Q: The target is a Cro/Cl family transcriptional regulator from Vibrio.

Target sequence: MNKLREFLNGLSPIDQSQFATDCGTTIASLRTAISKKSKLGAALCMKIEVQSHQKVTRLDLLSTTDCLAIWPNEFNRSNLELNL

Starting antibody Fv, numbered sequentially along each chain: VH: EVQLVESGAEVKKPGASVKVSCKASGYNFTVGEIHWVRQAPGQRLEWMGWINPLIDITKYSQKFQDRVTITRDTSASTAYMELSSLRSEDTAIYYCARYVVYLDDDTESTETIEEWYWGQGTLVTVSS VL: QSALTQPASVSGSPGQSITISCTGTSSDVGSLNYVSWFQQHPGKAPKLMLYDVSKRPSGVSSRFSGSKSGNTASLTISGLQAEDEADYYCSSLTISSKLVFGGGTKLTVL

Predicted complex (target, then binder):
């Protein structure tokens, strides 16, 4: 969530709202989730990674355990060890 | 404490280029836009452009887009503005400024705070 | 990127209220609520006095207030003091994610 916060804080208010819309949500919903440290759904995490051009990744938003469970073909123990 | 420290004053001849640096400290440099704004003696503020240091995206004023280049070095926490083909009317103070929009961490509200932090300004004098 | 229109100067006596206008277009002031006001004393960098039309940063006196109607934003300073004598600039974000400043207003306290 810190990476998402930092990414959004680098945008103007107009660009923040557009980013949220492109992810299929609202900037108010994203700000609430950041403030309350809420867990984001898998689909939204993927859209955030795509729309941020990988500046905020699924690993920045979810635990390693969650990423391995949800996307087992894209994440594996060897790949995670090499990429961290 | 957020600080933006600009490079020293410069004297240039017409047709030259100038590159002003803006070194940031006291915050994560990649968070917030860095704007460049100039002010000729006795004149109004003119916006020149901004950079997002995280994603290396820039926007420029139409007036300056053919002569200005804004860059950054994240490892040095420094933004740069380069103005080419200088003319006497480019004599001005050049400011860098940080613009950031964030959640108020001291409340449970989703309300945002906007902040501007300004460098001290760099006088660029263009004379023959 | 047209400049926002401000009066060139305004004046008032200590203790009075004054208002500075800032007129833009439907592409900035009219359609968006991202108007800021900056105070600039001679030889100093600008200081943010208001953002989002009417919000005050921490440490800014409640004597400074703002409003907007249509394409025109307003800064009101109540209880004028000598230190309020400065140049005042409005700014707005545009729908293209750029910034525009007003021409500036010199406030004189007589």
């Amino acid at each position: 969530m810190n990476k998402l916060r930092e990414f959004l804080n680098g945008l103007s208010p107009i660009d923040q709202s557009q980013f949220a819309t492109d992810c299929g949500t609202t900037i108010a919903s994203l700000r609430t989730a950041i403030s309350k440290k809420s867990k984001l759904g898998a689909a939204l995490c993927m859209k955030i990674e795509v729309q941020s051009h990988q500046k905020v990744t699924r690993l920045d938003l979810l635990s390693t355990t969650d990423c391995l469970a949800i996307w087992p073909n894209e994440f594996n123990r060897s790949n995670l060890e090499l990429n961290l | 404490e957020v600080q933006l420290v600009e490079s020293g004053a410069e004297v240039k001849k017409p047709g030259a280029s100038v590159k002003v640096s803006c070194k940031a400290s006291g915050y994560n440099f990649t968070v917030g836009e860095i704007h460049w704004v100039r002010q000729a003696p006795g004149q109004r503020l003119e916006w020149m452009g901004w950079i997002n240091p995280l994603i290396d995206i820039t926007k420029y004023s139409q007036k300056f887009q053919d002569r200005v280049t804004i860059t950054r070095d994240t490892s040095a926490s420094t933004a740069y503005m380069e103005l080419s083909s200088l003319r006497s009317e480019d004599t001005a103070i050049y400011y860098c400024a940080r613009y950031v929009v964030y959640l108020d961490d001291d409340t449970e509200s989703t309300e945002t705070i906007e902040e501007w932090y300004w460098g001290q300004g760099t006088l660029v004098t263009v004379s023959s | 990127q047209s400049a926002l229109t401000q009066p060139a100067s305004v004046s008032g006596s200590p203790g009075q209220s004054i208002t500075i206008s800032c007129t833009g277009t439907s592409s900035d002031v009219g359609s968006l609520n991202y108007v800021s006001w900056f105070q600039q004393h001679p030889g100093k960098a600008p200081k943010l006095m208001l953002y989002d039309v009417s919000k005050r940063p921490s440490g800014v006196s409640s004597r400074f207030s703002g409003s907007k109607s249509g394409n025109t934003a307003s800064l009101t300073i109540s209880g004028l003091q000598a230190e309020d004598e400065a140049d005042y600039y409005c700014s707005s974000l545009t729908i293209s994610s750029k910034l525009v400043f007003g021409g500036g207003t010199k406030l004189t306290v007589l």

A: Every structure and binding outcome here is a computational prediction, with nothing measured.

Q: What do VH Y99R and VH L103F do to the starting design?

A: The design ranks lower. VH Y99 originally rests against target S12 and P13, and VH L103 against target R31, I34 and S35. The variant cannot be placed reliably on the target. Losing an aromatic ring beside a proline may be costly, but either substitution could be responsible.

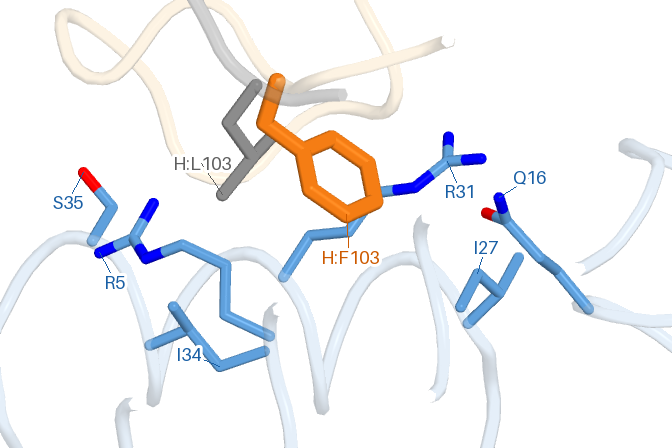
VH L103F, overlaid on the earlier pose near target R31, I34 and S35, with the old side chain gray, the new one orange and target residues blue. The close-ups each come from a single predicted structure, whose polar contacts are dashed; some don't hold up in repeat predictions, and the text doesn't count them.

Q: How about VH E33Q with VH L103Y?

A: Predicted binding is improved, and this becomes the running best. VH E33 hydrogen-bonds to the target S12 backbone but lies near the like charge of target D15. Glutamine gives up the bond and removes that likely repulsion. VH Y103 keeps the leucine's contacts and adds a hydrogen bond to the target S35 backbone. Nearby, the VH T107 backbone bonds to target S35, and VH E108 meets target K36. Either substitution could supply the gain.

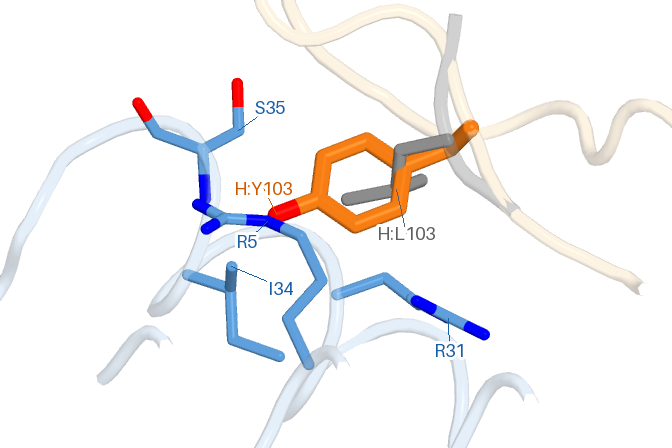
VH L103Y with target R5, R31, I34 and S35.

Q: What happens when VH N52H and VL L93Y are added?

A: It ranks far lower, with no dependable binding pose. In the running best, VH N52 hydrogen-bonds to the target G10 backbone, and VL L93 lies against target P13 and I14. Both replacements are bulkier rings, which these sites may not accommodate.

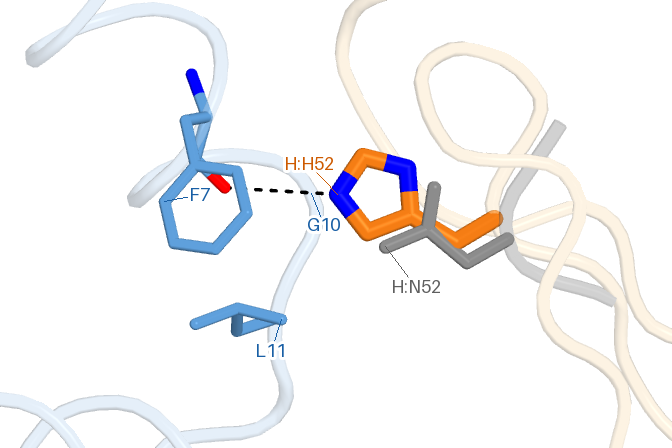
VH N52H with target F7, G10 and L11.

Q: And VH V31I with VH I55L?

A: Predicted binding is essentially unchanged, so the running best stays. VH I31 keeps the valine's contact with target E6 and also reaches target N9. VH L55 meets target F7 and K55 just as isoleucine does. Both swaps preserve aliphatic character, which fits the similar result.

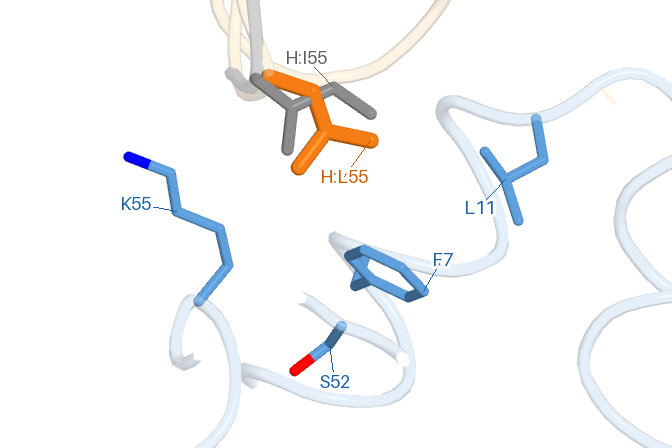
VH I55L with target F7, L11, S52 and K55.

Q: What if VH I55L is paired with VH Y103I?

A: This outperforms the running best in silico and replaces it. VH L55 again preserves the contacts with target F7 and K55. VH I103 retains only target R31, losing the tyrosine's hydrogen bond and its contacts with target I34 and S35, and VH E108 leaves target K36. The contacts do not explain the gain, though they suggest the region around target S35 is dispensable.

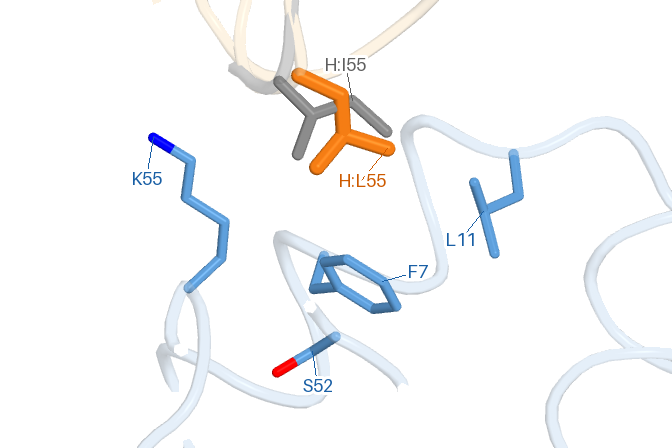
VH I55L with target F7, L11, S52 and K55.

Q: With VH Q33, L55 and I103 carried forward, what do VH Y102W and VL Y34I do?

A: Predicted binding is much weaker, and the pose becomes uncertain. VH Y102 normally lies against target N9, while VL Y34 covers target P13 and I14. Tyrosine offers a broad face to that nonpolar pair, which isoleucine may not reproduce, although the larger tryptophan could also be at fault.

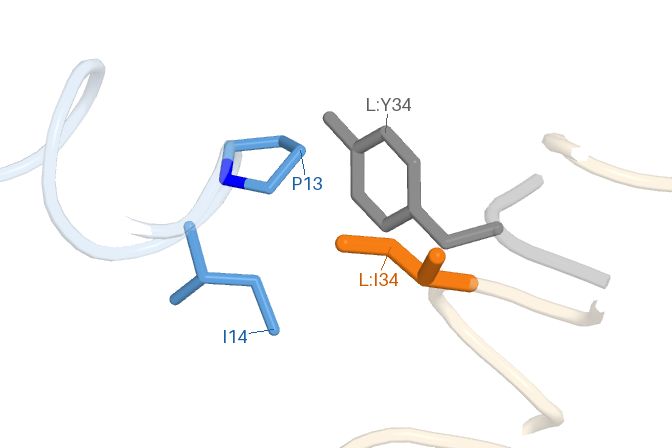
VL Y34I with target P13 and I14.

Q: How does VH G32L with VL Y34V fare?

A: It underperforms by a wide margin in silico, and no trustworthy complex emerges. VH G32 only grazes target N9 and G10, but a glycine can matter by leaving room or permitting an unusual backbone shape. Leucine could spoil either role, while valine offers target P13 and I14 much less surface than VL Y34.

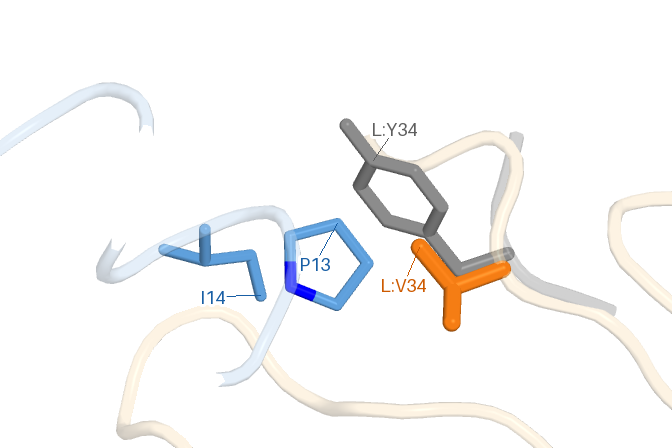
VL Y34V, overlaid on the earlier pose, with target P13 and I14.

Q: What about VH G32E and VL T94P?

A: The pair ranks far lower and has no convincing pose. Both original residues make only glancing contact, VH G32 with target N9 and G10, and VL T94 with target I14. Glutamate adds bulk and charge, and proline restricts the backbone, so either might distort a binding loop.

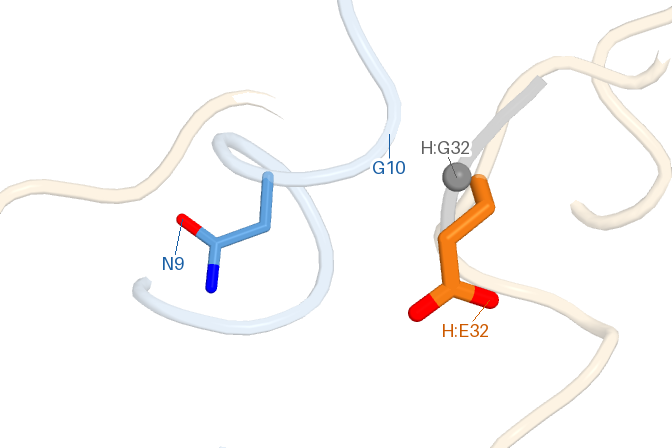
VH G32E, overlaid on the earlier pose, with target N9 and G10.

Q: Suppose the substitutions are VL Y34M and VL L93F?

A: Predicted binding is sharply reduced, and the placement is unreliable. Both original residues sit against target P13 and I14. The replacements are hydrophobic too, so this patch appears to need a particular shape as well as nonpolar surface.

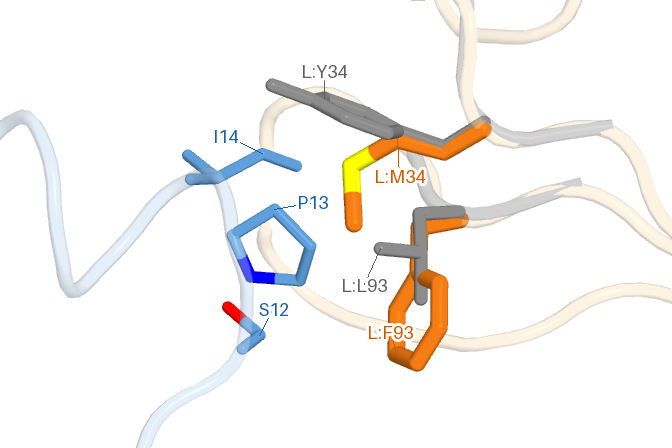
VL Y34M and L93F, overlaid on the earlier pose, with target S12, P13 and I14.

Q: What comes of VH G32S with VH V101N?

A: This design ranks lower. VH S32 brushes target N9 and G10 much as glycine does. VH N101 loses the valine's contact with target P13, while its backbone gains a hydrogen bond to target R31. That may be a poor exchange, or even serine may disturb the glycine's loop.

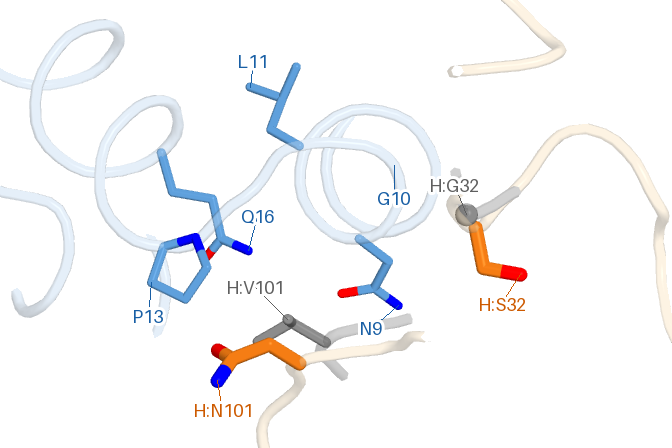
VH V101N and G32S with target N9, G10, L11, P13 and Q16.

Q: And VH V31S with VH V101K?

A: Predicted binding is weaker. VH S31 trades the valine's packing against target E6 and N9 for a hydrogen bond to N9. VH K101 keeps contact with target P13, and its backbone bonds to target Q16 and R31. VH Q33 also bonds to the target G10 backbone, and VL L32 meets target I14. These gains leave the drop unexplained, unless the lost valine packing outweighs them.

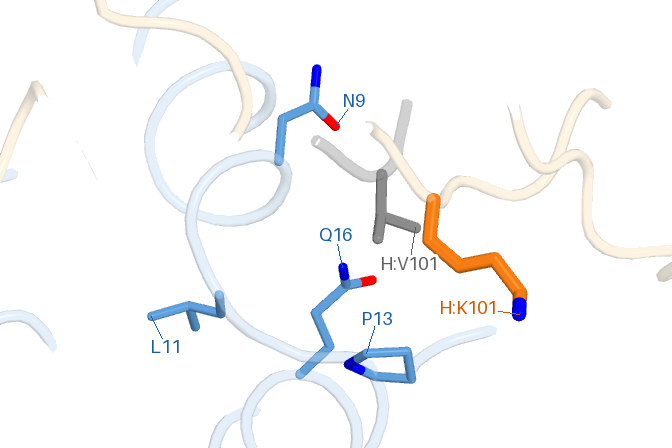
VH V101K with target N9, L11, P13 and Q16.

Q: How do VH V100N and VH I103D compare with the running best?

A: They underperform in silico. VH D103 stays against target R31, forms a salt bridge with it and reaches target R5. However, VH N100 only skims target N9 and G10, where valine sits firmly against N9. An exposed salt bridge may not repay the loss of nonpolar packing.

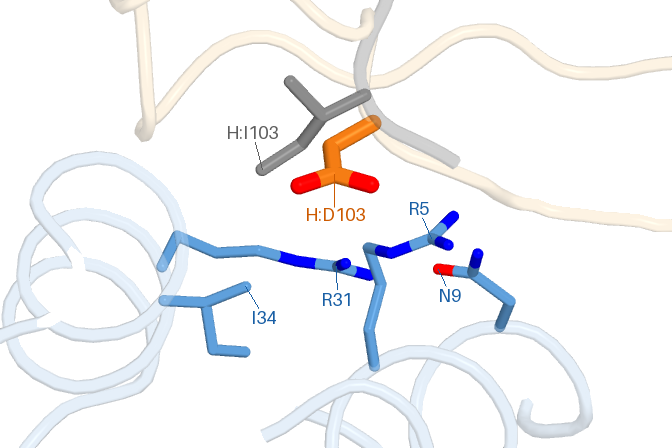
VH I103D with target R5, N9, R31 and I34.

Q: What is the result of VH L55F with VH Y102H?

A: Predicted binding is reduced. VH F55 meets the same target residues as leucine, F7 and K55. VH H102 makes only slight contact with target N9 and R31, whereas tyrosine leans on N9. Although VH T110 gains contact with target R31, the looser fit at N9 is a plausible cost.

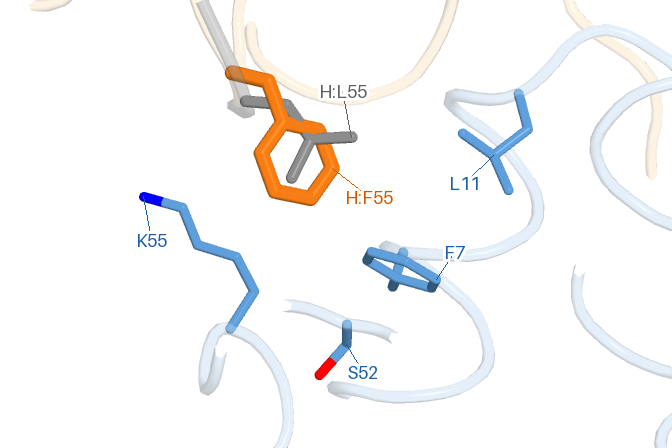
VH L55F with target F7, L11, S52 and K55.

Q: What about VH G32Y together with VH V100L?

A: It ranks far lower, without a credible pose. VH G32 borders target N9 and G10, and VH V100 rests against that same asparagine. Enlarging both may crowd this stretch of target helix.

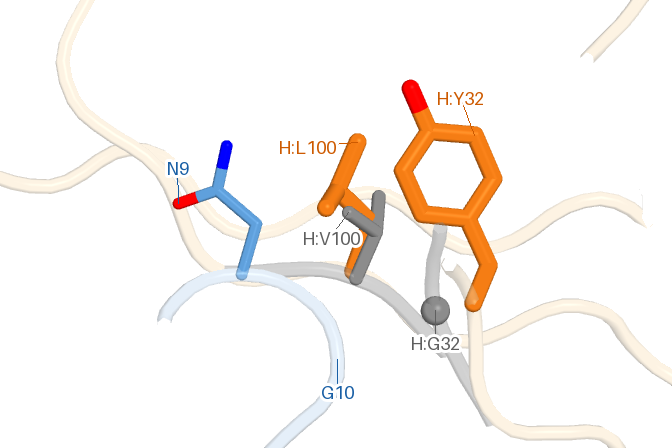
VH V100L and G32Y with target N9 and G10.

Q: How do VH S109T and VL L93G fare?

A: Predicted binding is far weaker, and the complex cannot be modelled with confidence. VH S109 has no consistent target contact, whereas glycine removes the VL L93 side chain that meets target P13 and I14. That loss is the likelier cause, though an effect of threonine on its loop remains possible.

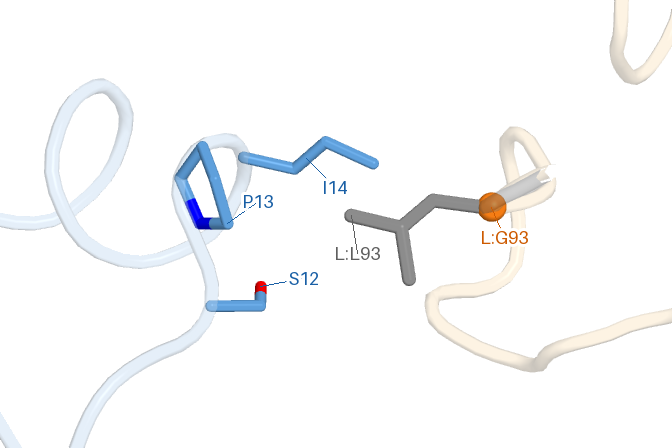
VL L93G, overlaid on the earlier pose, with target S12, P13 and I14.

Q: What happens with VH V31E and VH N52T?

A: The design underperforms heavily in silico and finds no reliable pose. VH V31 lies against target E6 and N9, so glutamate would bring like charges together. Threonine is shorter than VH N52 and may miss its hydrogen bond to the target G10 backbone.

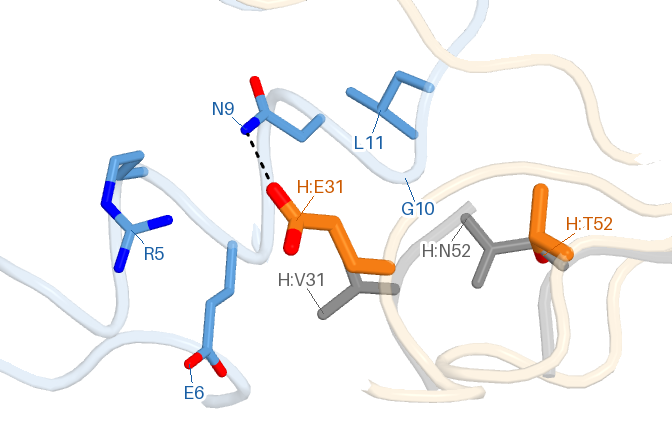
VH V31E and N52T with target R5, E6, N9, G10 and L11.

Q: And VH L54F with VH T110L?

A: This ranks lower. VH F54 keeps the leucine's contacts with target F7 and K55. VH L110 settles against target T32, which threonine scarcely reaches, and VL L32 gains contact with target I14. The contacts offer no clear reason for the decline.

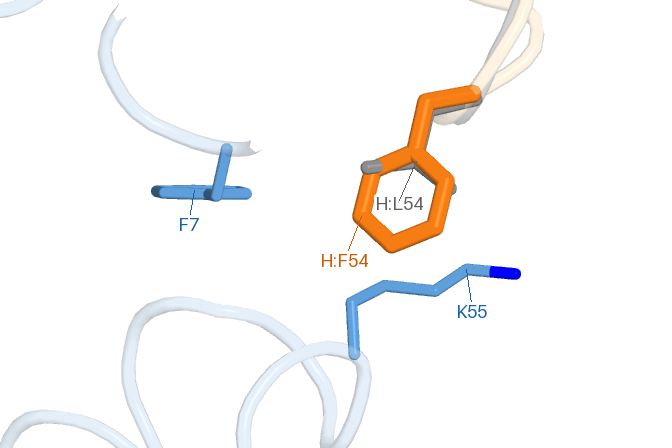
VH L54F with target F7 and K55.

Q: What do VH V101N and VH Y102R do?

A: Predicted binding is much stronger, making this the running best. VH N101 gives up the valine's contact with target P13, but its side chain hydrogen-bonds to target Q16. Its backbone bonds to target Q16 and R31 and to the target N9 backbone. VH R102 lies against target N9, as tyrosine does. VH Q33 also bonds to the target G10 backbone, and VH T110 meets target R31.

The polar network plausibly anchors CDR-H3. Yet VH V101N ranks lower when paired with VH G32S, so the gain may depend on keeping the glycine, adding the arginine, or both.

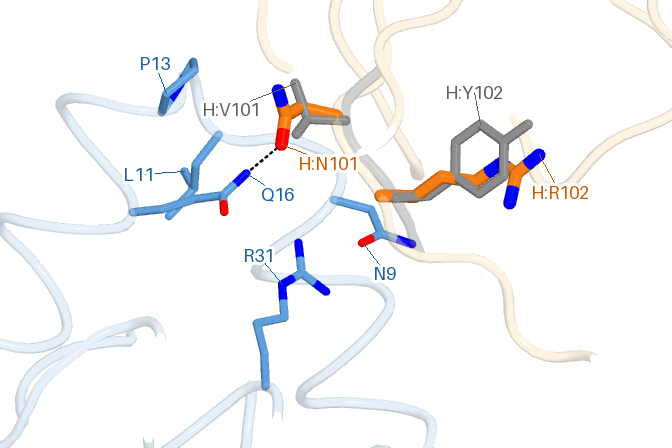
VH V101N and Y102R with target N9, L11, P13, Q16 and R31.

Q: Which design is best overall?

A: That last one, carrying VH E33Q, I55L, V101N, Y102R and L103I. It ranks far higher than the start, and its interface is predicted with confidence.

Final sequence: VH: EVQLVESGAEVKKPGASVKVSCKASGYNFTVGQIHWVRQAPGQRLEWMGWINPLLDITKYSQKFQDRVTITRDTSASTAYMELSSLRSEDTAIYYCARYVNRIDDDTESTETIEEWYWGQGTLVTVSS VL: QSALTQPASVSGSPGQSITISCTGTSSDVGSLNYVSWFQQHPGKAPKLMLYDVSKRPSGVSSRFSGSKSGNTASLTISGLQAEDEADYYCSSLTISSKLVFGGGTKLTVL

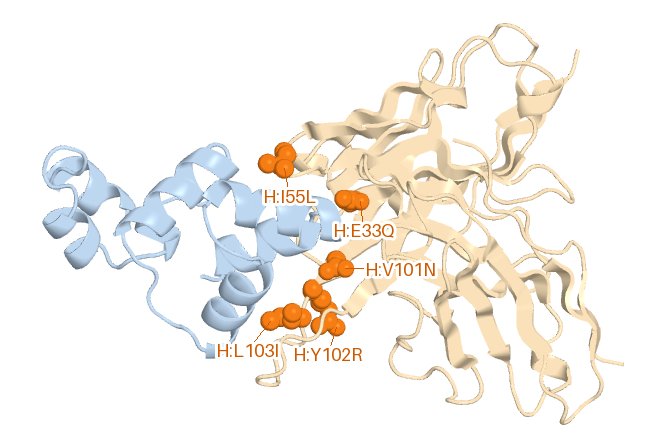
The final complex, with the target pale blue, the binder pale orange and side chains that differ from the start as orange spheres.

Q: What does this target want from a binder?

A: The predictions favor nonpolar packing around a hydrogen-bonded core. Target P13 and I14 are covered by aromatic VL Y34 and aliphatic VL L93, with VL L32 alongside. Target F7 and K55 take leucines at VH 54 and 55, and target E6 and N9 take small aliphatic residues at VH 31 and 100.

The favored polar contacts come from amides: VH Q33 and N52 at the target G10 backbone, and VH N101 at target N9, Q16 and R31, with long-chained VH R102 beside it. VH I103 rests against target R31, VH D105 forms a salt bridge with target R5, and VL S97 bonds to target S12 and D15.

The predictions argue against replacing VH G32, VH N52, VL Y34 or VL L93, putting phenylalanine at VH 54 or 55, and placing acidic side chains near target E6 or D15. Since the substitutions come in pairs, these preferences are inferences, and extra contacts alone do not guarantee stronger predicted binding.